The DUF695 domain-containing protein from Erythrobacter poses a mixed chemical problem for a binder. The site offers an exposed strand edge with backbone groups to pair, a neighboring helix with hydrophobic side chains to cover, and charges of both signs around the rim.

Target sequence: MSGSGIFPSDQWALASGETENGLIIARFRSGQPSDADRALFNKLVLVRWSFEAREGSGLPTNAAMAAMDEFEDRILEASDADKWWGSGVAIVTRDGTREWRFYTPDVDSFVQEFSAALRGLGPYPLELQAFDDPDWNGFSEIRAMTKPA

Starting design, a 93-residue minibinder: SRTVTVEVDKNGNVEIEVTMGDIEITVEIDENDDVTIEIDSGDHEVTVSLVDLDRDSGKAVLRIDTEEGLLFIMAVVPAADDEDVKQTNTFPD

Predicted structure:
């Protein structure tokens, strides 16, 4: 089975919206992990890649999108195959930045495995920012923010 | 916002400058991989370390501990060539 990590299945939802700052596009997991996995994966890691947004749409250029697709395919495949270091939950494109949201039990181990999974690719100009998030607010806010009224 | 600027001169000397509000971090890596880190953080407590440098793959990784949280900057470090190179990336709060 294609990896889904700590999620019950590999199902994603797509939503879009419009704000005063432009278009928001989000992809996020449809289900939820078990209570035990959410309790263990209590660190949120935001992986950010900034790009020159096209005026109007706010989307990356085709070249930037191709590089992002290469990165995303590799990192999600690796993290879904070995759940113990991290689980991707959402991808949000807004305000000239694409942001991949992961949960992990341990941030330093996440960064080590993240770097190893990308060996031979890139390099990519990334910022990773980590938070304690035992309530999984970083996941629920994406689902709530893009939900139709 | 946070701004990351990477400069590489023709001799392979690297400068990574990170600005984050009132905080300014300068990481200098000479052609022999000797590292100097200067932090101008005012009243903020900030710890910075270079946790990886791989010139063959063109990658450097900084770990930045702040009172607001933990950051890692994965910077692109172009190979030294006949010309100086400068790249800048800006990340939102």
């Amino acid at each position: 089975m294609s990896g889904s990590g700590i999620f019950p299945s590999d199902q994603w939802a797509l939503a879009s919206g419009e704000t005063e700052n432009g278009l928001i596009i989000a992809r996020f997991r449809s289900g939820q992990p078990s209570d035990a996995d959410r309790a263990l994966f209590n660190k949120l890691v935001l992986v950010r890649w900034s790009f020159e947004a096209r005026e109007g749409s706010g989307l990356p250029t085709n070249a930037a999108m191709a590089a992002m697709d290469e990165f995303e395919d590799r990192i999600l495949e690796a993290s879904d195959a070995d759940k113990w270091w991290g689980s991707g939950v959402a991808i949000v494109t807004r305000d000239g930045t694409r942001e991949w949201r992961f949960y992990t039990p341990d941030v330093d181990s996440f960064v080590q495995e993240f770097s190893a999974a990308l060996r031979g690719l890139g390099p990519y100009p990334l910022e990773l920012q980590a938070f304690d998030d035992p309530d999984w607010n970083g996941f629920s806010e994406i689902r709530a923010m893009t939900k139709p009224a | 916002s946070r701004t990351v600027t990477v400069e590489v001169d023709k001799n392979g000397n690297v400068e990574i400058e990170v600005t984050m509000g009132d905080i300014e971090i300068t990481v200098e890596i000479d052609e022999n991989d000797d590292v100097t880190i200067e932090i101008d953080s005012g009243d903020h407590e900030v710890t910075v370390s270079l946790v990886d440098l791989d010139r063959d793959s063109g990658k450097a990784v900084l770990r930045i501990d702040t009172e607001e949280g933990l950051l890692f900057i994965m910077a692109v470090v172009p190979a030294a060539d006949d010309e100086d190179v400068k790249q800048t990336n800006t990340f939102p709060d």

All structures and effects on binding described here came from computation, not from laboratory measurement.

In the starting model, the binder's seventh strand ran along that edge, with Leu70, Phe72 and Met74 making backbone hydrogen bonds to target Ala130, Leu128 and Leu126. Its eighth strand and tail lay near target Arg48 and Ser50. Each mutant was made from, and compared with, the best design so far, called the parent.

## Mutant 1: S57T and L70E

Binder Ser57, in a loop, grazed target Pro123, while Leu70 paired with the backbone of target Ala130. With S57T and L70E, the modelled interface deteriorated sharply. Thr57 behaved much like the serine, and Glu70 kept the backbone bond but sat near target Asp108. Repulsion between the carboxylates is a likely cause, though the two changes were not separated.

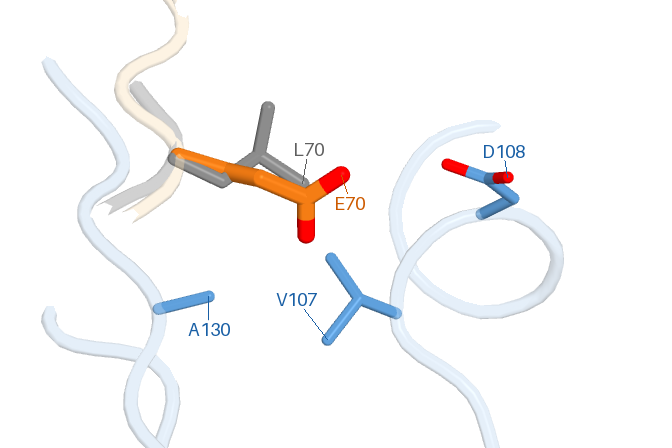
L70E near target Val107, Asp108 and Ala130, with the old side chain gray, the new one orange and target residues blue. These views use one predicted model apiece and draw its polar contacts as dashes; the text counts only contacts that most of the models share.

## Mutant 2: K59R and L71Y

K59R replaced a lysine hydrogen-bonded to target Ser115, and L71Y a leucine resting against target Glu127 and Gln129. Predicted affinity rose, and this mutant became the parent. Arg59 bonded to the backbone of Ser115, while Tyr71 kept the leucine's contacts and added a hydrogen bond to Gln129. Binder Leu70 and Phe72 also gained packing. Tyrosine, a ring with a polar tip, plausibly suits this polar surface, but the credit belongs to the pair.

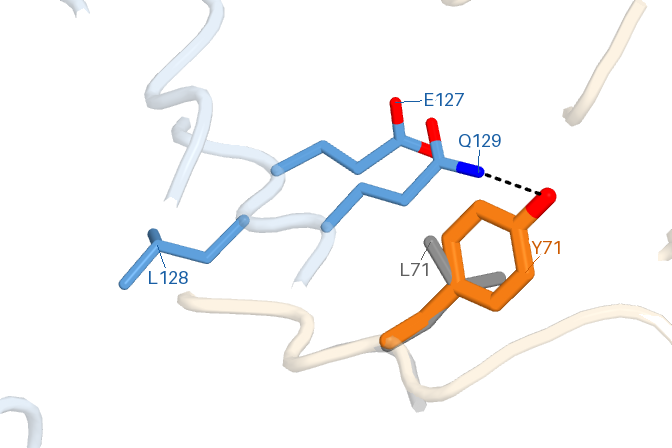
L71Y beside target Glu127, Leu128 and Gln129.

## Mutant 3: R63L and F91K

Binder Arg63 formed a salt bridge with target Asp108, and Phe91, on the eighth strand, lay against target Arg48, Leu126 and Glu127. Together, R63L and F91K were predicted to be very harmful. The mutant could not be placed reliably on the target, so its contacts are unknown. Removing a charge pair and an aromatic ring at once may have left too little to hold it in position.

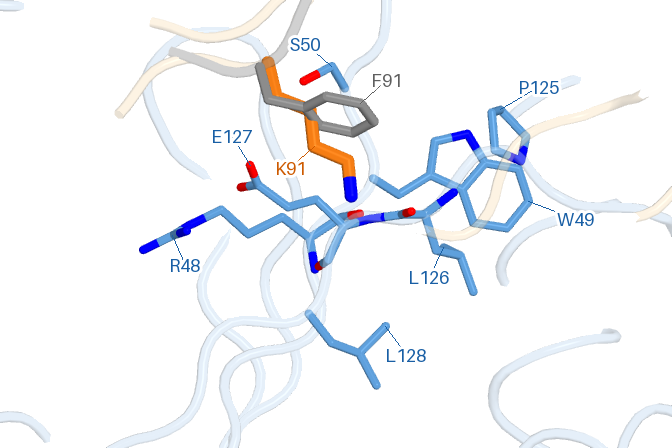
F91K, overlaid on the parent's pose, with target Arg48 to Ser50 and Pro125 to Leu128.

## Mutant 4: R59S and F72I

R59S shortened the arginine that reached target Ser115, and F72I replaced a ring nestled against target Val107, Val111 and Leu128. The pair was predicted to diminish binding. Ser59 only brushed target Pro123, and Ile72 held on to Leu128 but lost both valines. Isoleucine is hydrophobic too, but was probably too short to reach the helix.

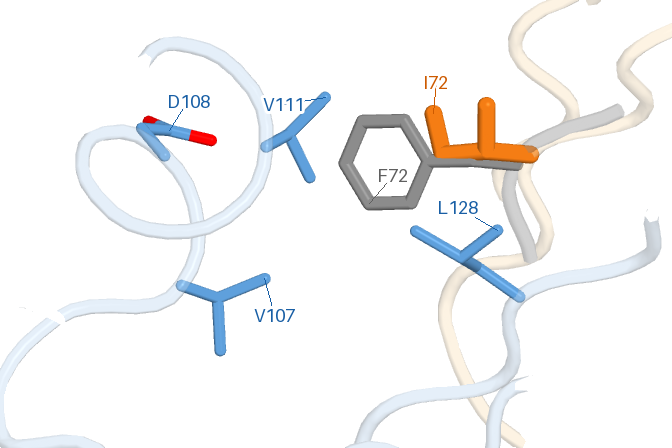
F72I among target Val107, Asp108, Val111 and Leu128.

## Mutant 5: L70R

In the parent, Leu70 both hydrogen-bonded to target Ala130 and leaned against it. With L70R alone, predicted affinity fell. Arg70 kept the backbone bond and formed a salt bridge with target Asp108, but gave up the packing on Ala130. Neither charge had fared well here, suggesting that nonpolar contact was worth more than an ion pair, which must compete with water.

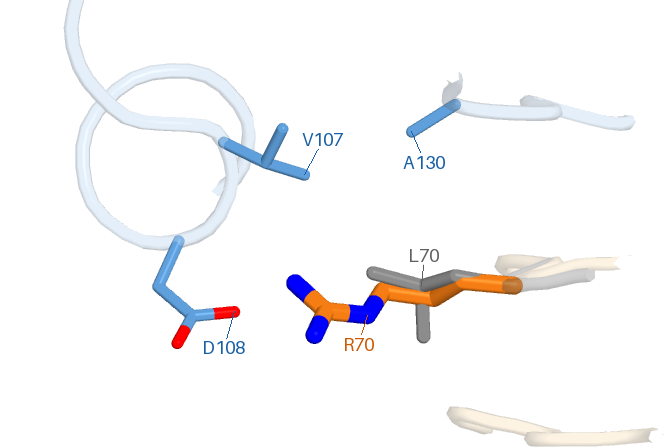
L70R near target Val107, Asp108 and Ala130.

## Mutant 6: R63V and V76I

R63V removed the partner of target Asp108, and V76I enlarged a valine lying on the target loop from Pro123 to Pro125. The modelled interface deteriorated badly. Ile76 touched the same loop residues, whereas Val63 made no lasting contact, and binder Arg59, Leu70 and Asn89 lost interactions as well. The missing salt bridge seems the likelier cause, although the extra bulk of Ile76 may have contributed.

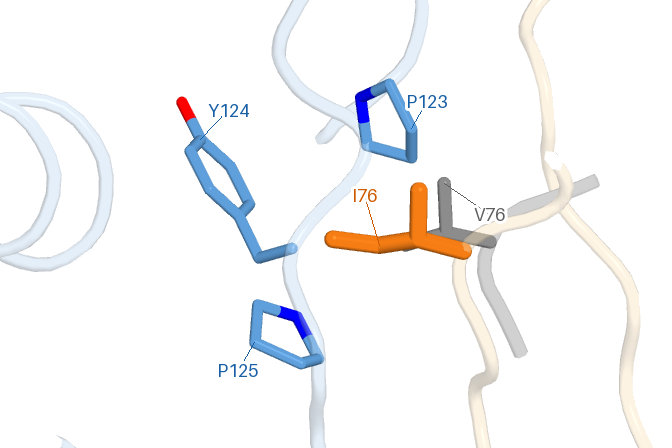
V76I against target Pro123, Tyr124 and Pro125.

## Mutant 7: R63H and Y71E

The arginine paired with target Asp108 became histidine in R63H, while Y71E replaced the tyrosine on target Glu127 and Gln129. Predicted affinity fell steeply, and no dependable arrangement of the complex emerged. Histidine is short and mostly neutral, so it probably could not stand in for arginine, and Glu71 would have brought a negative charge close to Glu127.

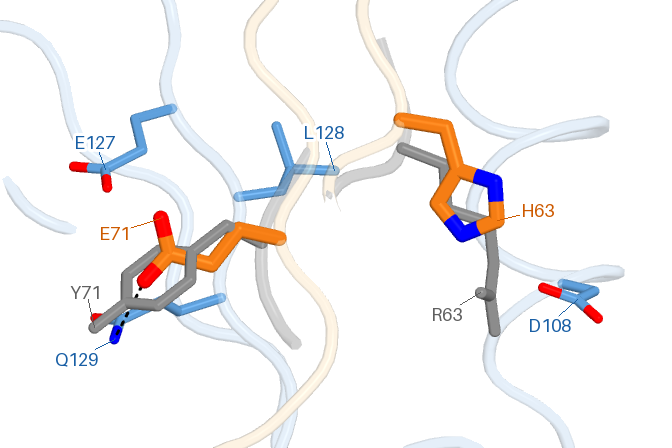
Y71E and R63H with target Asp108, Glu127, Leu128 and Gln129.

## Mutant 8: F72K

F72K put lysine where the binder's ring had met target Val107, Val111 and Leu128. This single change was predicted to diminish binding greatly. Lys72 retained the backbone pairing, touched Val111 and hydrogen-bonded to target Ser115, but no longer covered Val107 or Leu128. A new polar bond apparently could not make up for lost packing and a charge in hydrophobic surroundings.

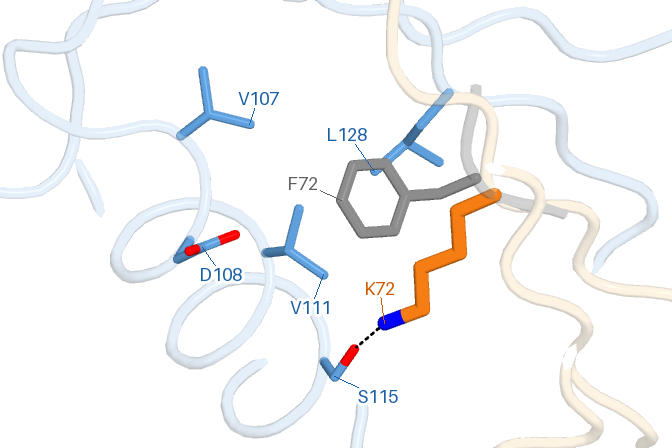
F72K among target Val107, Asp108, Val111, Ser115 and Leu128.

## Mutant 9: P92H

Pro92, in the binder's tail, made only glancing contact with target Ser50, Asp95 and Thr97. With P92H the modelled interface improved, and the change joined K59R and L71Y in a new parent. His92 made a backbone hydrogen bond to target Arg48, and binder Asp93 gained a salt bridge to the same arginine. Releasing proline's rigid ring may have let the tail settle, so the benefit need not be specific to histidine.

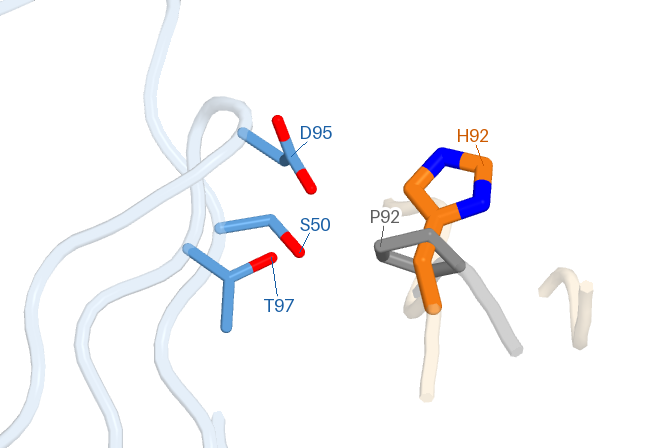
P92H near target Ser50, Asp95 and Thr97.

## Mutant 10: F91K and D93T

Binder Phe91 now touched target Arg48 and Pro125 to Glu127, while Asp93 paired with Arg48 and made a backbone hydrogen bond to target Arg94. F91K with D93T was predicted to be severely harmful. Lys91 merely skimmed target Ser50, Thr93 found no stable partner, and binder Tyr71, Val76 and Asn89 each lost some packing. Swapping the ring for a positive charge near Arg48 probably loosened this end of the interface, though D93T may share the blame.

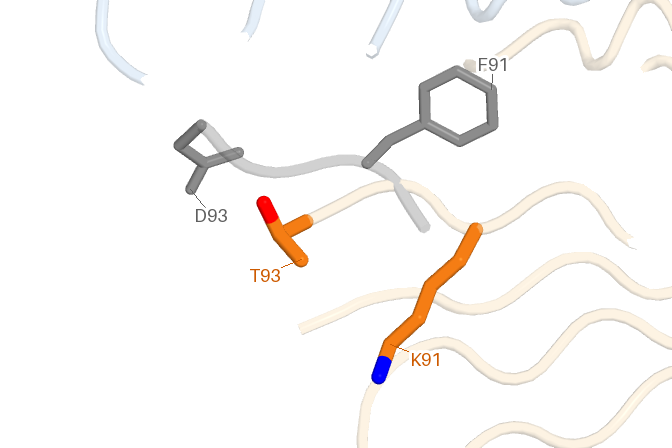
F91K and D93T, with the parent overlaid on the mutant's pose and no target residue near enough to draw.

## Mutant 11: D54S and R59L

D54S altered an aspartate at the fringe, just within reach of target Arg119, and R59L removed the arginine bonded to the backbone of target Ser115. The pair was predicted to be harmless, but offered no gain and was not kept. Ser54 had no persistent contact, and Leu59 settled against target Pro123. Either the hydrogen bond mattered little or the new packing offset its loss.

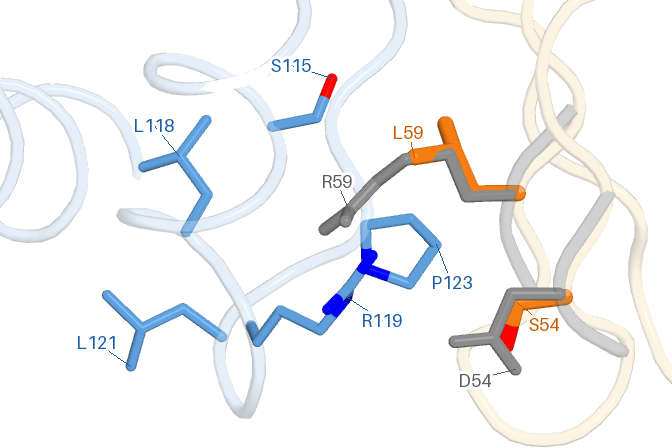
R59L and D54S near target Ser115, Leu118, Arg119 and Pro123.

## Mutant 12: M74E

Met74, on the binder's pairing strand, fitted among target Phe114, Leu126 and Leu128. After M74E, predicted affinity fell a long way. Glu74 preserved the backbone bond, still touched Phe114 and Leu126, and hydrogen-bonded to target Ser115, but lost Leu128. Stripping water from a carboxylate in so greasy a spot probably cost far more than the new bond returned.

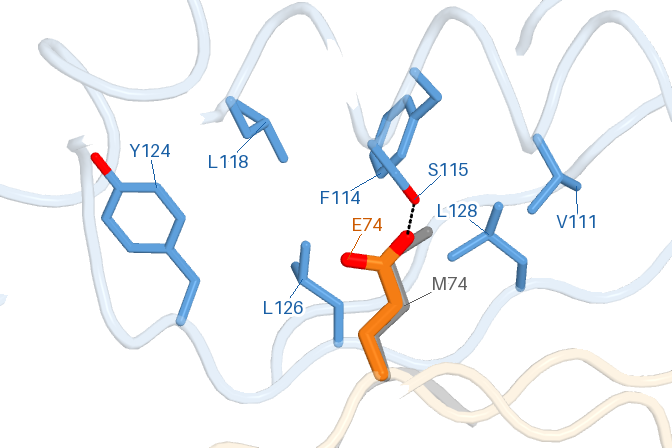
M74E among target Phe114, Ser115, Leu118, Leu126 and Leu128.

## Mutant 13: G58D and D93S

G58D added a side chain where glycine had lightly touched target Pro123, and D93S replaced the aspartate engaging target Arg48 and Arg94. Predicted affinity was essentially unchanged, and the parent stayed. Asp58 rested on Pro123, while Ser93 kept only faint contacts. The tail's salt bridge may therefore have been dispensable, unless Asp58 compensated for it.

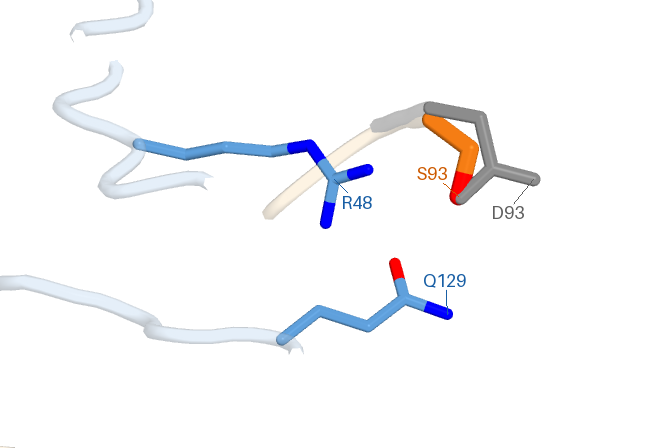
D93S near target Arg48 and Gln129.

## Mutant 14: R2N and D93W

Arg2, on the binder's first strand, formed a salt bridge with target Glu127 while lying near the like-charged target Arg48, the partner of binder Asp93. R2N and D93W together were predicted to diminish binding. Asn2 made no consistent contact, and Trp93 spread over target Arg48 and Glu127 to Gln129, while binder Tyr71, Asn89 and Thr90 lost interactions. The bulky ring may have displaced its neighbors, or the lost salt bridges may have outweighed its packing.

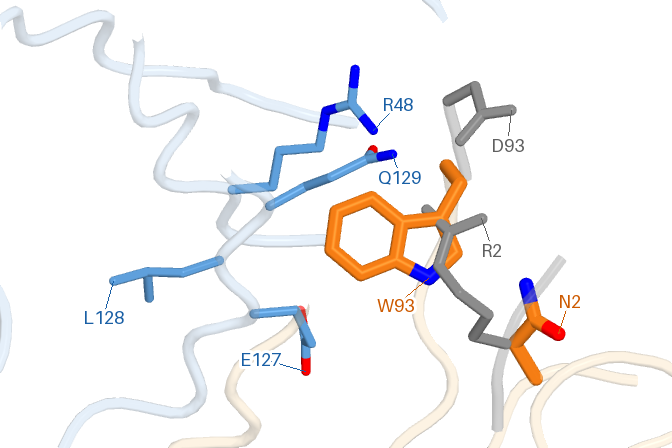
D93W and R2N with target Arg48, Glu127, Leu128 and Gln129.

## Mutant 15: G58I

G58I placed a branched side chain on the binder's sixth strand, where glycine had scarcely met target Pro123. The modelled interface deteriorated. Ile58 packed against Pro123, but binder Val76 lost touch with target Tyr124. Since aspartate had been tolerated here alongside D93S, the trouble may have been isoleucine's branched bulk more than the loss of glycine.

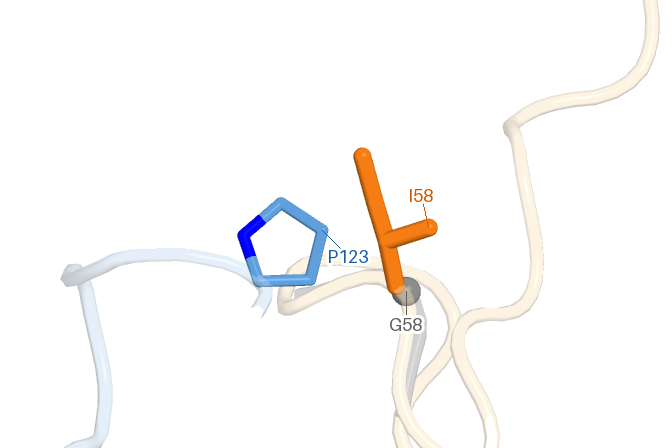
G58I beside target Pro123.

## Mutant 16: I73L and T90Q

Binder Ile73 lay against target Glu127, and Thr90 made a backbone hydrogen bond to target Ser50. The combination of I73L and T90Q was predicted to be harmful. Leu73 still touched Glu127, but Gln90 lost the bond to Ser50, which binder His92 took up. Binder Arg59, Val76 and Asn89 also lost or exchanged contacts. These scattered shifts do not single out a cause.

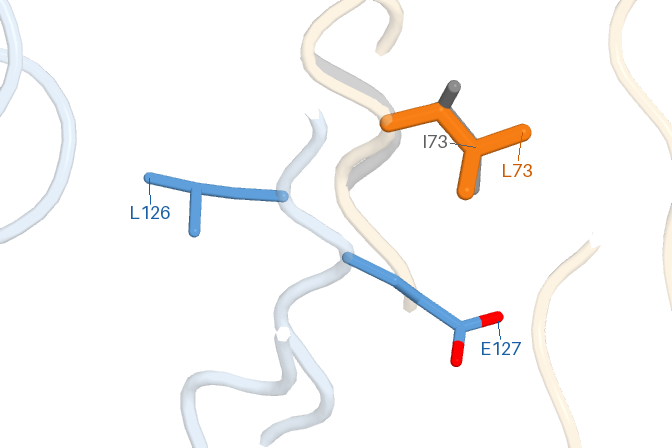
I73L beside target Leu126 and Glu127.

## What the target wants

The best design overall was mutant 9, which carried K59R, L71Y and P92H. Its interface was modelled with confidence, and it was predicted to bind better than the starting design.

Final sequence: SRTVTVEVDKNGNVEIEVTMGDIEITVEIDENDDVTIEIDSGDHEVTVSLVDLDRDSGRAVLRIDTEEGLYFIMAVVPAADDEDVKQTNTFHD

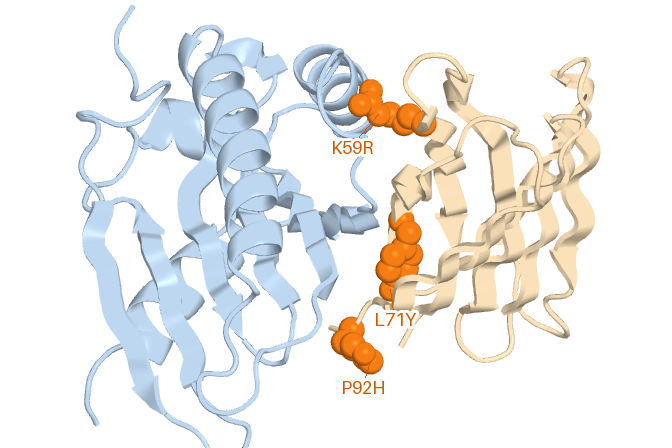
The final complex, with the target pale blue, the binder pale orange and the changed side chains (K59R, L71Y and P92H) as orange spheres.

The predictions favor a binder strand paired with target Leu126 to Ala130 and presenting hydrophobic side chains on the helix side: leucine at 70, phenylalanine at 72 and methionine at 74. Charges at these positions are best avoided, since each lowered predicted affinity even when it made a new polar bond.

On the less direct evidence of paired changes, the models also favor binder Arg63 opposite target Asp108, Tyr71 over target Glu127 and Gln129, and an aromatic ring at binder position 91 beside target Arg48. In the binder's tail they prefer histidine to proline at 92. Binder positions 54, 59 and 93 appear more forgiving, whereas branched bulk at 58 is disfavored. Above all, the predictions favor keeping the hydrophobic center intact and adding polar contacts around its edge.